Researcher: The target is a TF-B3 domain-containing protein from Acereae, possibly just one domain of it: MEIFSKFLTETDIKARLTVPTHALMHFNMPVGDNNVELFPRDSDGNEWRFRCYTRPNGHPKPAFTTGWLDFVRVKGLQIGDQVTFSNEDEAGVVPQYRIRATRTITLFGEQHVIDLPQQFAPNA

The starting design is a 92-residue minibinder: SDLEEAKKAAKKLLKRAKEAGKLAKTPENKKVAKRLYDQISVLLNYVKATIKKLAENPEDKEEIQKQKDTLEEVIQFYDNALDALFEKIAAQ

Predicted starting complex, target first:
């Protein structure tokens, strides 16, 4: 079900989400293409449109480019927040991608994980 | 005063989440209201536990001040989230 999970870096907040290479096998990228659009739903039920791009030759370095920074803004993401990308539909023809963004706070050594809701309206 | 103010703020957020749940008509808005209610409930429990720990261990004051700043950020985060939800409810 889970495709990848990562803690966000400065590049992820300011430019694009760098994606683990092993995630590509789950995105149904057409042979010979360098990009695919993904339409995950978040915890609030909002559908997002991300362009996943990878380099045409050599070592792939996939990233979510188009759409990603809007997600960062709407969720108020910061360095160290965690993103989990998954597919919930094992039997369906079309993937049911989900994206979850979380922040961990620690109080007296006890961790609390916050599932980050939408904090701002999407861009008009 | 600081942690008691955070507790008071968390209680107000919980009331707002409950109101949003009553006003939500779409499945999507109902789901968000429930999620915010549950998460704010957990936040309130953390604040209550922190107040108890401070009463039992007043020497931990400096570490608690660090947690207070984090709690204020989280409170503002939920306040923004509830504002956004009420805007969606008003548009439903």
């Amino acid at each position: 079900m889970e495709i990848f999970s990562k803690f966000l870096t400065e590049t992820d907040i300011k430019a694009r989400l760098t994606v683990p290479t092993h995630a590509l096998m789950h995105f149904n990228m057409p042979v010979g293409d360098n990009n695919v659009e993904l339409f995950p739903r978040d915890s609030d039920g909002n559908e997002w449109r991300f362009r996943c791009y990878t380099r045409p030759n050599g070592h792939p370095k996939p990233a979510f480019t188009t759409g990603w920074l809007d997600f960062v803004r709407v969720k108020g993401l910061q360095i160290g927040d965690q993103v989990t990308f998954s597919n919930e539909d094992e039997a369906g023809v079309v993937p049911q991608y989900r994206i979850r963004a979380t922040r961990t706070i620690t109080l007296f050594g006890e961790q609390h994980v916050i599932d980050l809701p939408q904090q701002f309206a999407p861009n008009a | 005063s600081d942690l008691e103010e955070a507790k008071k703020a968390a209680k107000k957020l919980l009331k707002r989440a409950k109101e949003a749940g009553k006003l939500a008509k779409t499945p999507e808005n109902k789901k968000v209201a429930k999620r915010l209610y549950d998460q704010i409930s957990v936040l309130l429990n953390y604040v209550k536990a922190t107040i108890k720990k401070l009463a039992e261990n007043p020497e931990d004051k400096e570490e608690i001040q660090k947690q207070k700043d984090t709690l204020e950020e989280v409170i503002q985060f939920y306040d923004n989230a509830l504002d956004a939800l009420f805007e969606k409810i008003a548009a439903q």

Where do they meet?

Modeller: Binder helices 2 and 3 lie against the target's strands and loops from I105 to Q119, a stretch that includes the nonpolar L107, F108, I114 and P117. Helix 2 also reaches the target loop carrying S43 and D44. All the structures and binding effects here are computed, and none is measured.

Researcher: What do the binder swaps K53R and L71Y do?

Modeller: Predicted affinity is about the same, so the start remains our baseline. On helix 2, arginine rests against target F108 as lysine did, and on helix 3, tyrosine takes over leucine's contact with target L107. Both replacements appear able to do the old job.

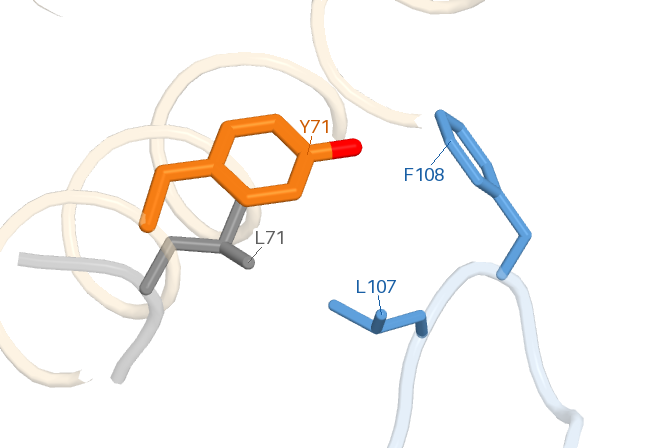
L71Y beside target L107 and F108, with the old side chain gray, the new one orange and target residues blue. These views use one predicted model apiece and draw its polar contacts as dashes; some don't hold up in repeat predictions, and the text doesn't count them.

Researcher: And K31R with L54A, both on helix 2?

Modeller: This mutant is a far better predicted binder and becomes the baseline. K31 had no steady partner, whereas R31 hydrogen-bonds to the backbone of target D44. L54 also lacked a partner, and A54 just grazes target F108. Nearby, binder K53 gains a salt bridge to target E110, and binder E63 meets F108. A smaller residue at 54 may let that loop settle closer, but the two swaps' shares cannot be separated here.

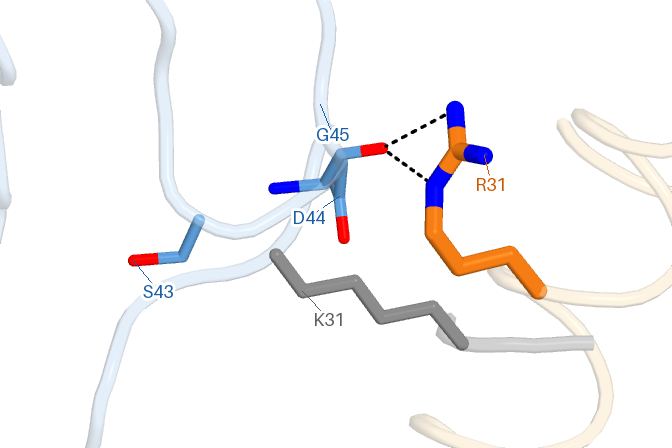
K31R with target S43, D44 and G45.

Researcher: What about A54D on its own?

Modeller: It is predicted to destabilize the complex greatly, so alanine stays. The light touch on target F108 disappears. Aspartate is costly to strip of water, and an aromatic ring probably offers its charge little in return.

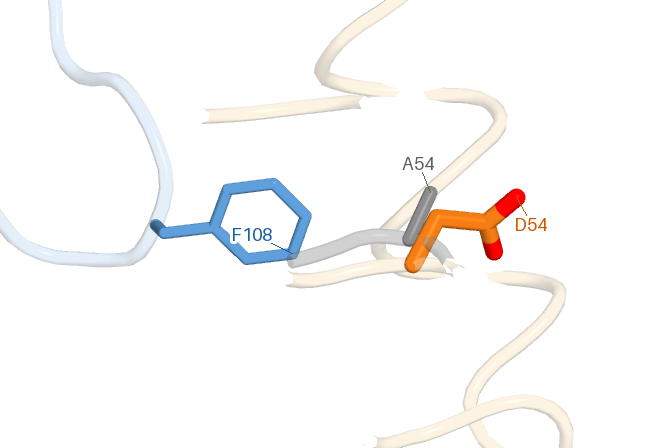
A54D and target F108.

Researcher: How do V32M on helix 2 and Q67E on helix 3 fare?

Modeller: Predicted affinity is much lower, and neither is kept. M32 still meets target D44 and adds Q118, while E67 retains glutamine's contacts with target L107 and F108, including the backbone hydrogen bond. These local contacts don't explain the drop. Farther along helix 3, binder E73 and F77 lose target R103, which may contribute.

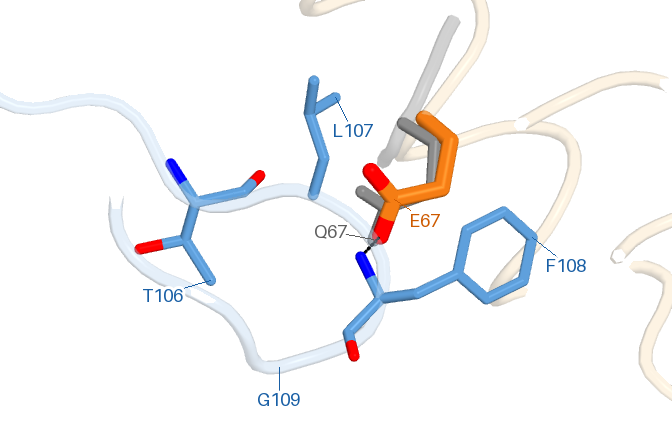
Q67E alongside target T106 through G109.

Researcher: Suppose we combine A54W and L71G.

Modeller: The pair is expected to hurt badly and is set aside. No bound arrangement is predicted reliably, so there are no new contacts to read. Tryptophan might crowd target F108, which alanine only brushed. Glycine removes the side chain that met target L107 and may also loosen helix 3.

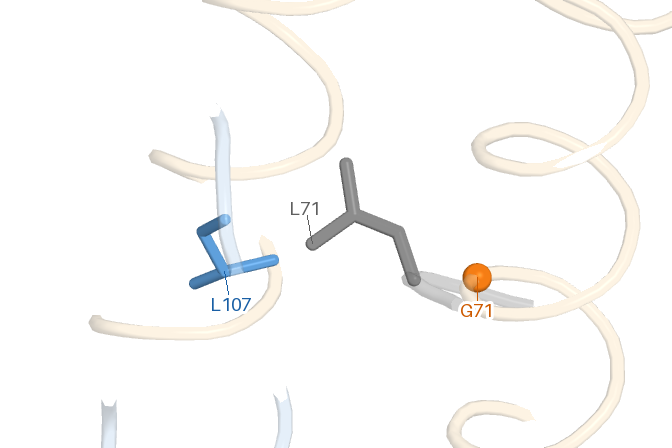
L71G with target L107.

Researcher: What happens with N80D and A81S on helix 3?

Modeller: They make a far poorer predicted binder, and the baseline stands. N80 hydrogen-bonded to target Q119 and A81 sat against target P117, but the mutant's placement is too uncertain to describe. Losing asparagine's hydrogen-bond donor could matter, as could putting a hydroxyl against proline's nonpolar ring.

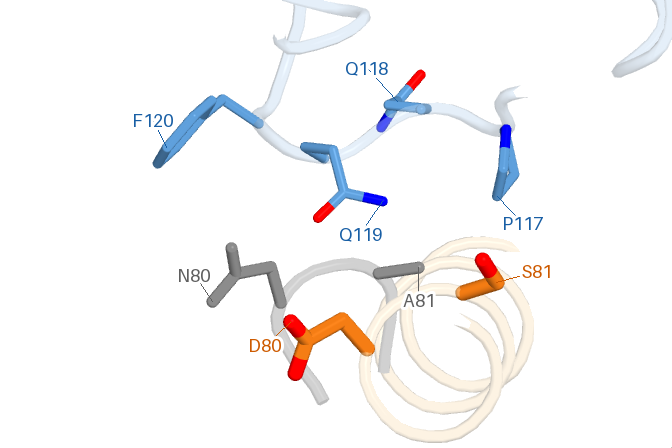
N80D and A81S near target P117 through F120.

Researcher: And the single swap Y46L on helix 2?

Modeller: It is predicted to strengthen binding and joins the baseline. Tyrosine lay against target L107 and H112. Leucine keeps the H112 contact, and binder A54 now rests more fully on target F108. The smaller nonpolar side chain plausibly lets the helix seat more snugly.

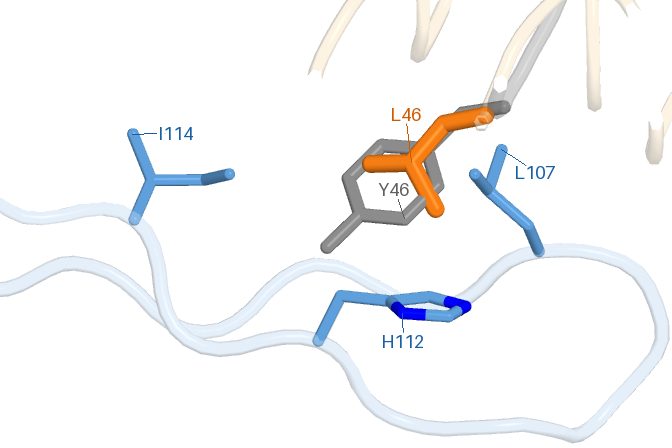
Y46L with target L107, H112 and I114.

Researcher: What comes of R35Q with A54Y?

Modeller: Predicted affinity falls steeply, so both are dropped. R35, on helix 2, formed salt bridges with target D44 and D115, whereas neutral glutamine only touches target S43. Binder Q39 also loses its hydrogen bond to the D115 backbone, and Y54 fails to keep alanine's contact with target F108. Lost charge and added bulk are both possible causes.

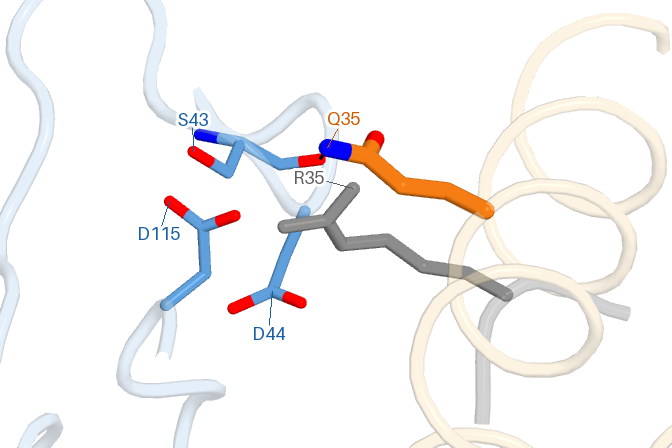
R35Q among target S43, D44 and D115.

Researcher: How about R31P plus L71A?

Modeller: Together they are predicted to weaken binding severely, and neither carries forward. Proline gives up the hydrogen bond to the backbone of target D44, and alanine no longer reaches target L107. Proline may also distort helix 2, since it lacks the backbone NH that a helix relies on.

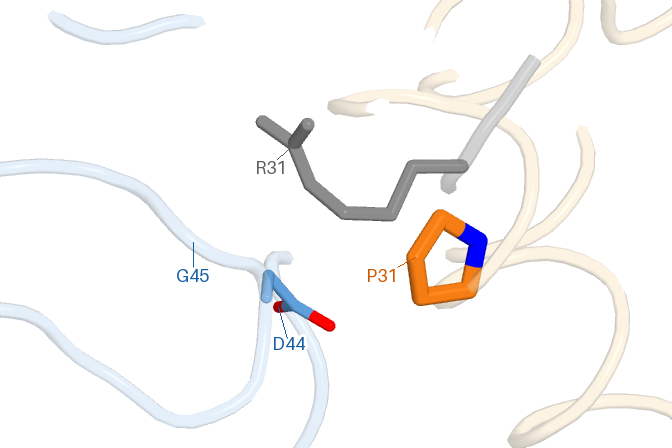
R31P beside target D44 and G45.

Researcher: Take V74A and F77Q, on helix 3.

Modeller: That mutant is a poorer predicted binder, leaving the baseline as it is. V74 touched target I105 and I114, but alanine only skims I114. F77 spanned target R103, I114, L116 and Q119, of which glutamine keeps just Q119. The likely cost is less buried nonpolar surface, though helix 2 loses hydrogen bonds to the target too.

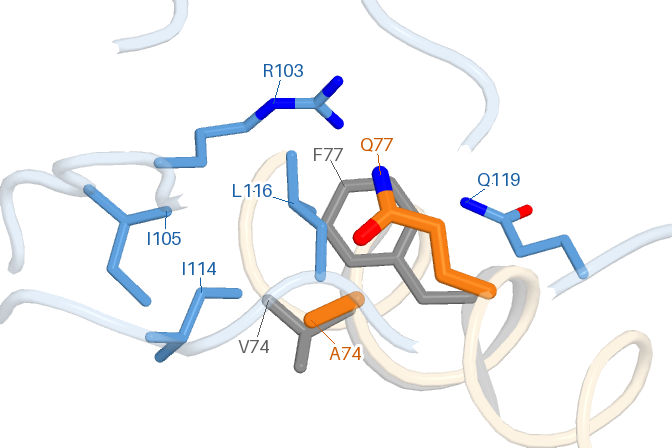
V74A and F77Q with target R103, I105, I114, L116 and Q119.

Researcher: What about E73M and F77I on the same helix?

Modeller: They are predicted to stabilize the complex, and both enter the baseline. Position 73 trades a salt bridge with target R103 for packing against it. I77 keeps target Q119 and meets P117, leaving phenylalanine's other partners, while binder N80 gains target F120. An exposed salt bridge can be worth little, so a better nonpolar fit may outweigh it, but neither swap can be credited alone.

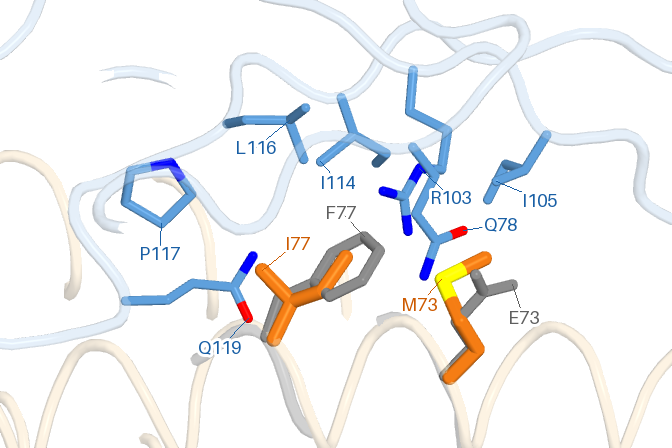
E73M and F77I amid target residues including R103, I114, P117 and Q119.

Researcher: Does R31A with E63D change anything?

Modeller: Predicted binding is essentially unchanged, and the baseline stays. D63, on helix 3, touches target F108 as glutamate did. A31 loses the hydrogen bond to target D44, which suggests that bond is dispensable here and that L54A may have mattered more in the earlier pair.

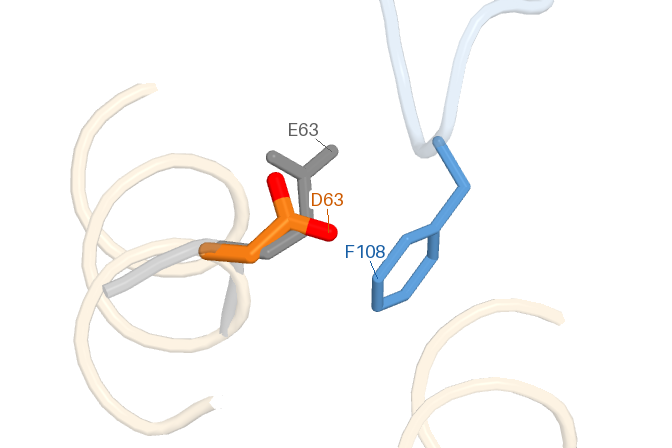
E63D next to target F108.

Researcher: And R31Y with L71I?

Modeller: This mutant is about level in predicted affinity and isn't adopted. Tyrosine leans on target D44 and shifts the backbone hydrogen bond from D44 to S43. Isoleucine preserves leucine's contact with target L107. Position 31 seems permissive, while 71 appears to accept different shapes that reach L107.

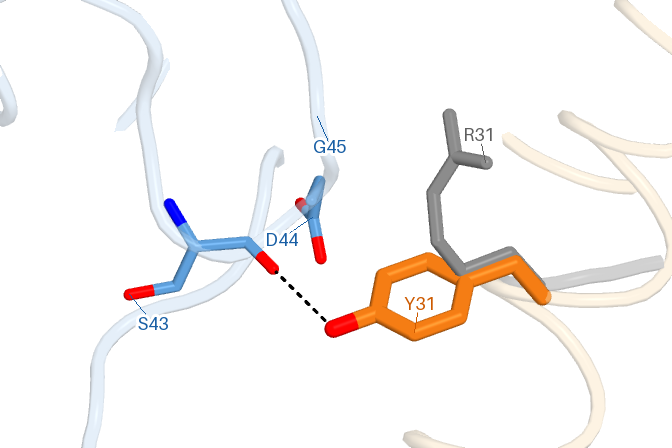
R31Y by target S43, D44 and G45.

Researcher: How do Q39Y and Q67F compare with the baseline?

Modeller: They are expected to hurt, so both glutamines remain. Q39 on helix 2 hydrogen-bonded to the backbone of target D115, and Q67 to that of target F108. The rings keep contact but make neither bond, and binder R35 loses its salt bridges. Aromatic packing seems a poor substitute where the target exposes polar backbone groups.

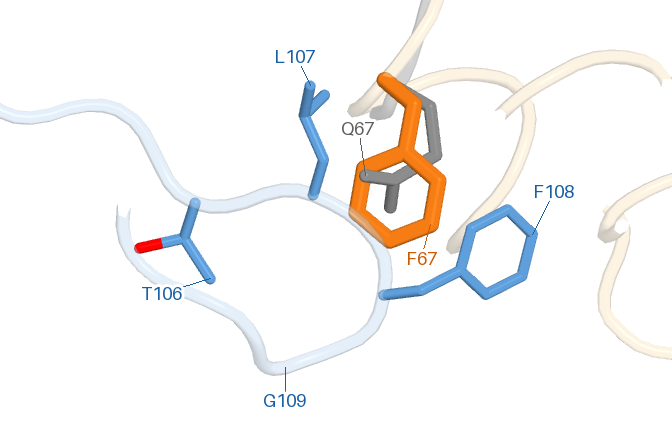
Q67F with target T106 through G109.

Researcher: What do I77W and N80L give?

Modeller: A much poorer predicted binder, which is not kept. Position 77 moves from target P117 and Q119 to I114, L116 and P117. Leucine loses asparagine's hydrogen bond to target Q119 and its contact with F120, only brushing Q118 and Q119. On helix 2, binder R35, L36 and Q39 all lose interactions, so the bulky tryptophan may be disturbing the neighbouring helix's fit.

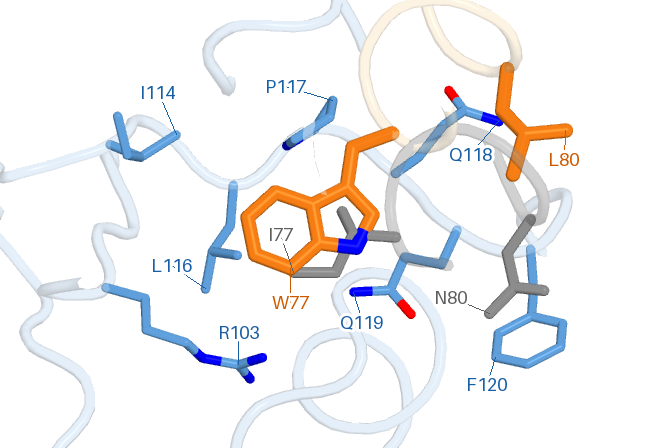
I77W and N80L with target R103, I114 and L116 through F120.

Researcher: And I77A paired with A81L?

Modeller: These swaps are predicted to destabilize the complex sharply, so the baseline holds. Both positions still touch target P117, but 77 loses Q119 and the binder shifts. Binder R35 loses its salt bridge to target D44, and binder R31 and R35 end up near the like charges of target R98 and R100, respectively. Leucine may be too large for alanine's space, or A77 too small to steady the helix.

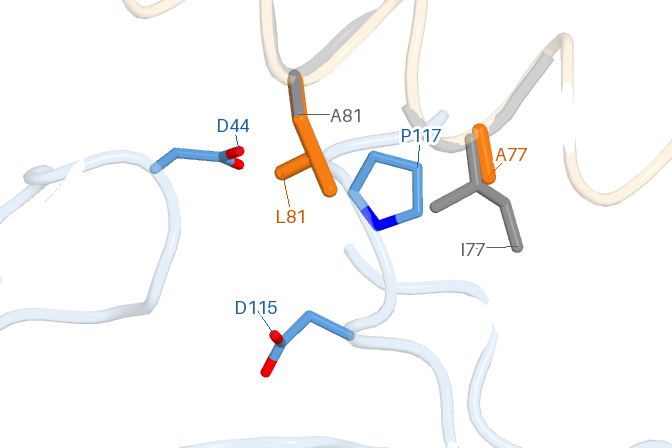
I77A and A81L with target D44, D115 and P117, the old binder laid onto the new pose.

Researcher: What does N80Y do alone?

Modeller: It leaves predicted affinity about where it was, so asparagine stays. Tyrosine still lies against target Q119 and F120, without the hydrogen bond to Q119. That bond may be unnecessary when a broad ring covers the same surface.

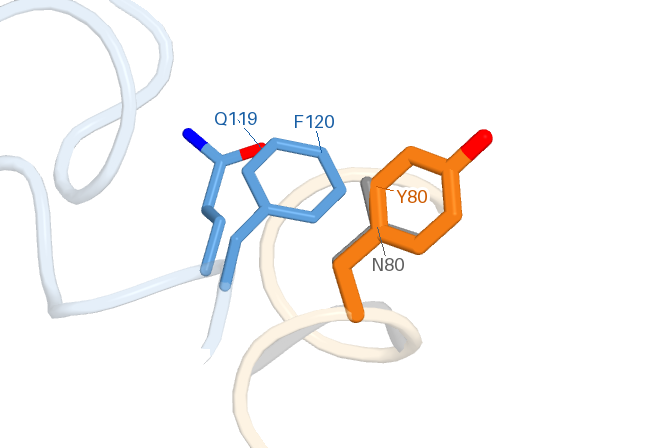
N80Y beside target Q119 and F120.

Researcher: Which design comes out best overall?

Modeller: The one carrying K31R, Y46L, L54A, E73M and F77I, a far better predicted binder than the start, with a confidently modelled interface: SDLEEAKKAAKKLLKRAKEAGKLAKTPENKRVAKRLYDQISVLLNLVKATIKKAAENPEDKEEIQKQKDTLEMVIQIYDNALDALFEKIAAQ

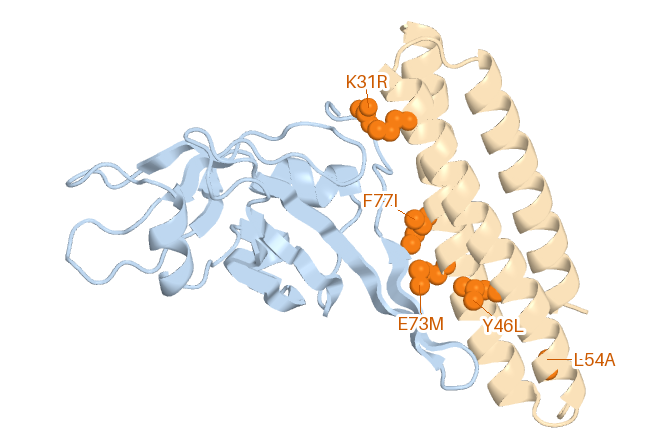
The whole final complex, with the target pale blue, the binder pale orange and side chains that differ from the start as orange spheres.

Researcher: So what does this target want from a binder?

Modeller: The predictions favor closely fitted nonpolar side chains supported by polar anchors. Around target L107, F108 and H112, that means leucine over tyrosine at binder position 46, a small alanine at 54, and a residue at 71 long enough to reach L107. Along helix 3, they favor methionine at 73 against target R103, valine at 74 against target I105, and isoleucine at 77 with alanine at 81 against target P117.

The favored anchors are binder R35, between the acidic target residues D44 and D115, and binder Q39 and Q67, which hydrogen-bond to the target backbone. Position 31 tolerates alanine or tyrosine, and 80 tolerates tyrosine.

The clearest thing to avoid is aspartate at 54. The other warnings come from paired swaps, so the blame is less certain: large rings at 54, loss of the charge at 35, aromatics at 39 and 67, proline at 31, and glycine or alanine at 71. The predictions also disfavor V32M with Q67E and N80D with A81S. Near target P117, they favor keeping 77 medium-sized and nonpolar and 81 small.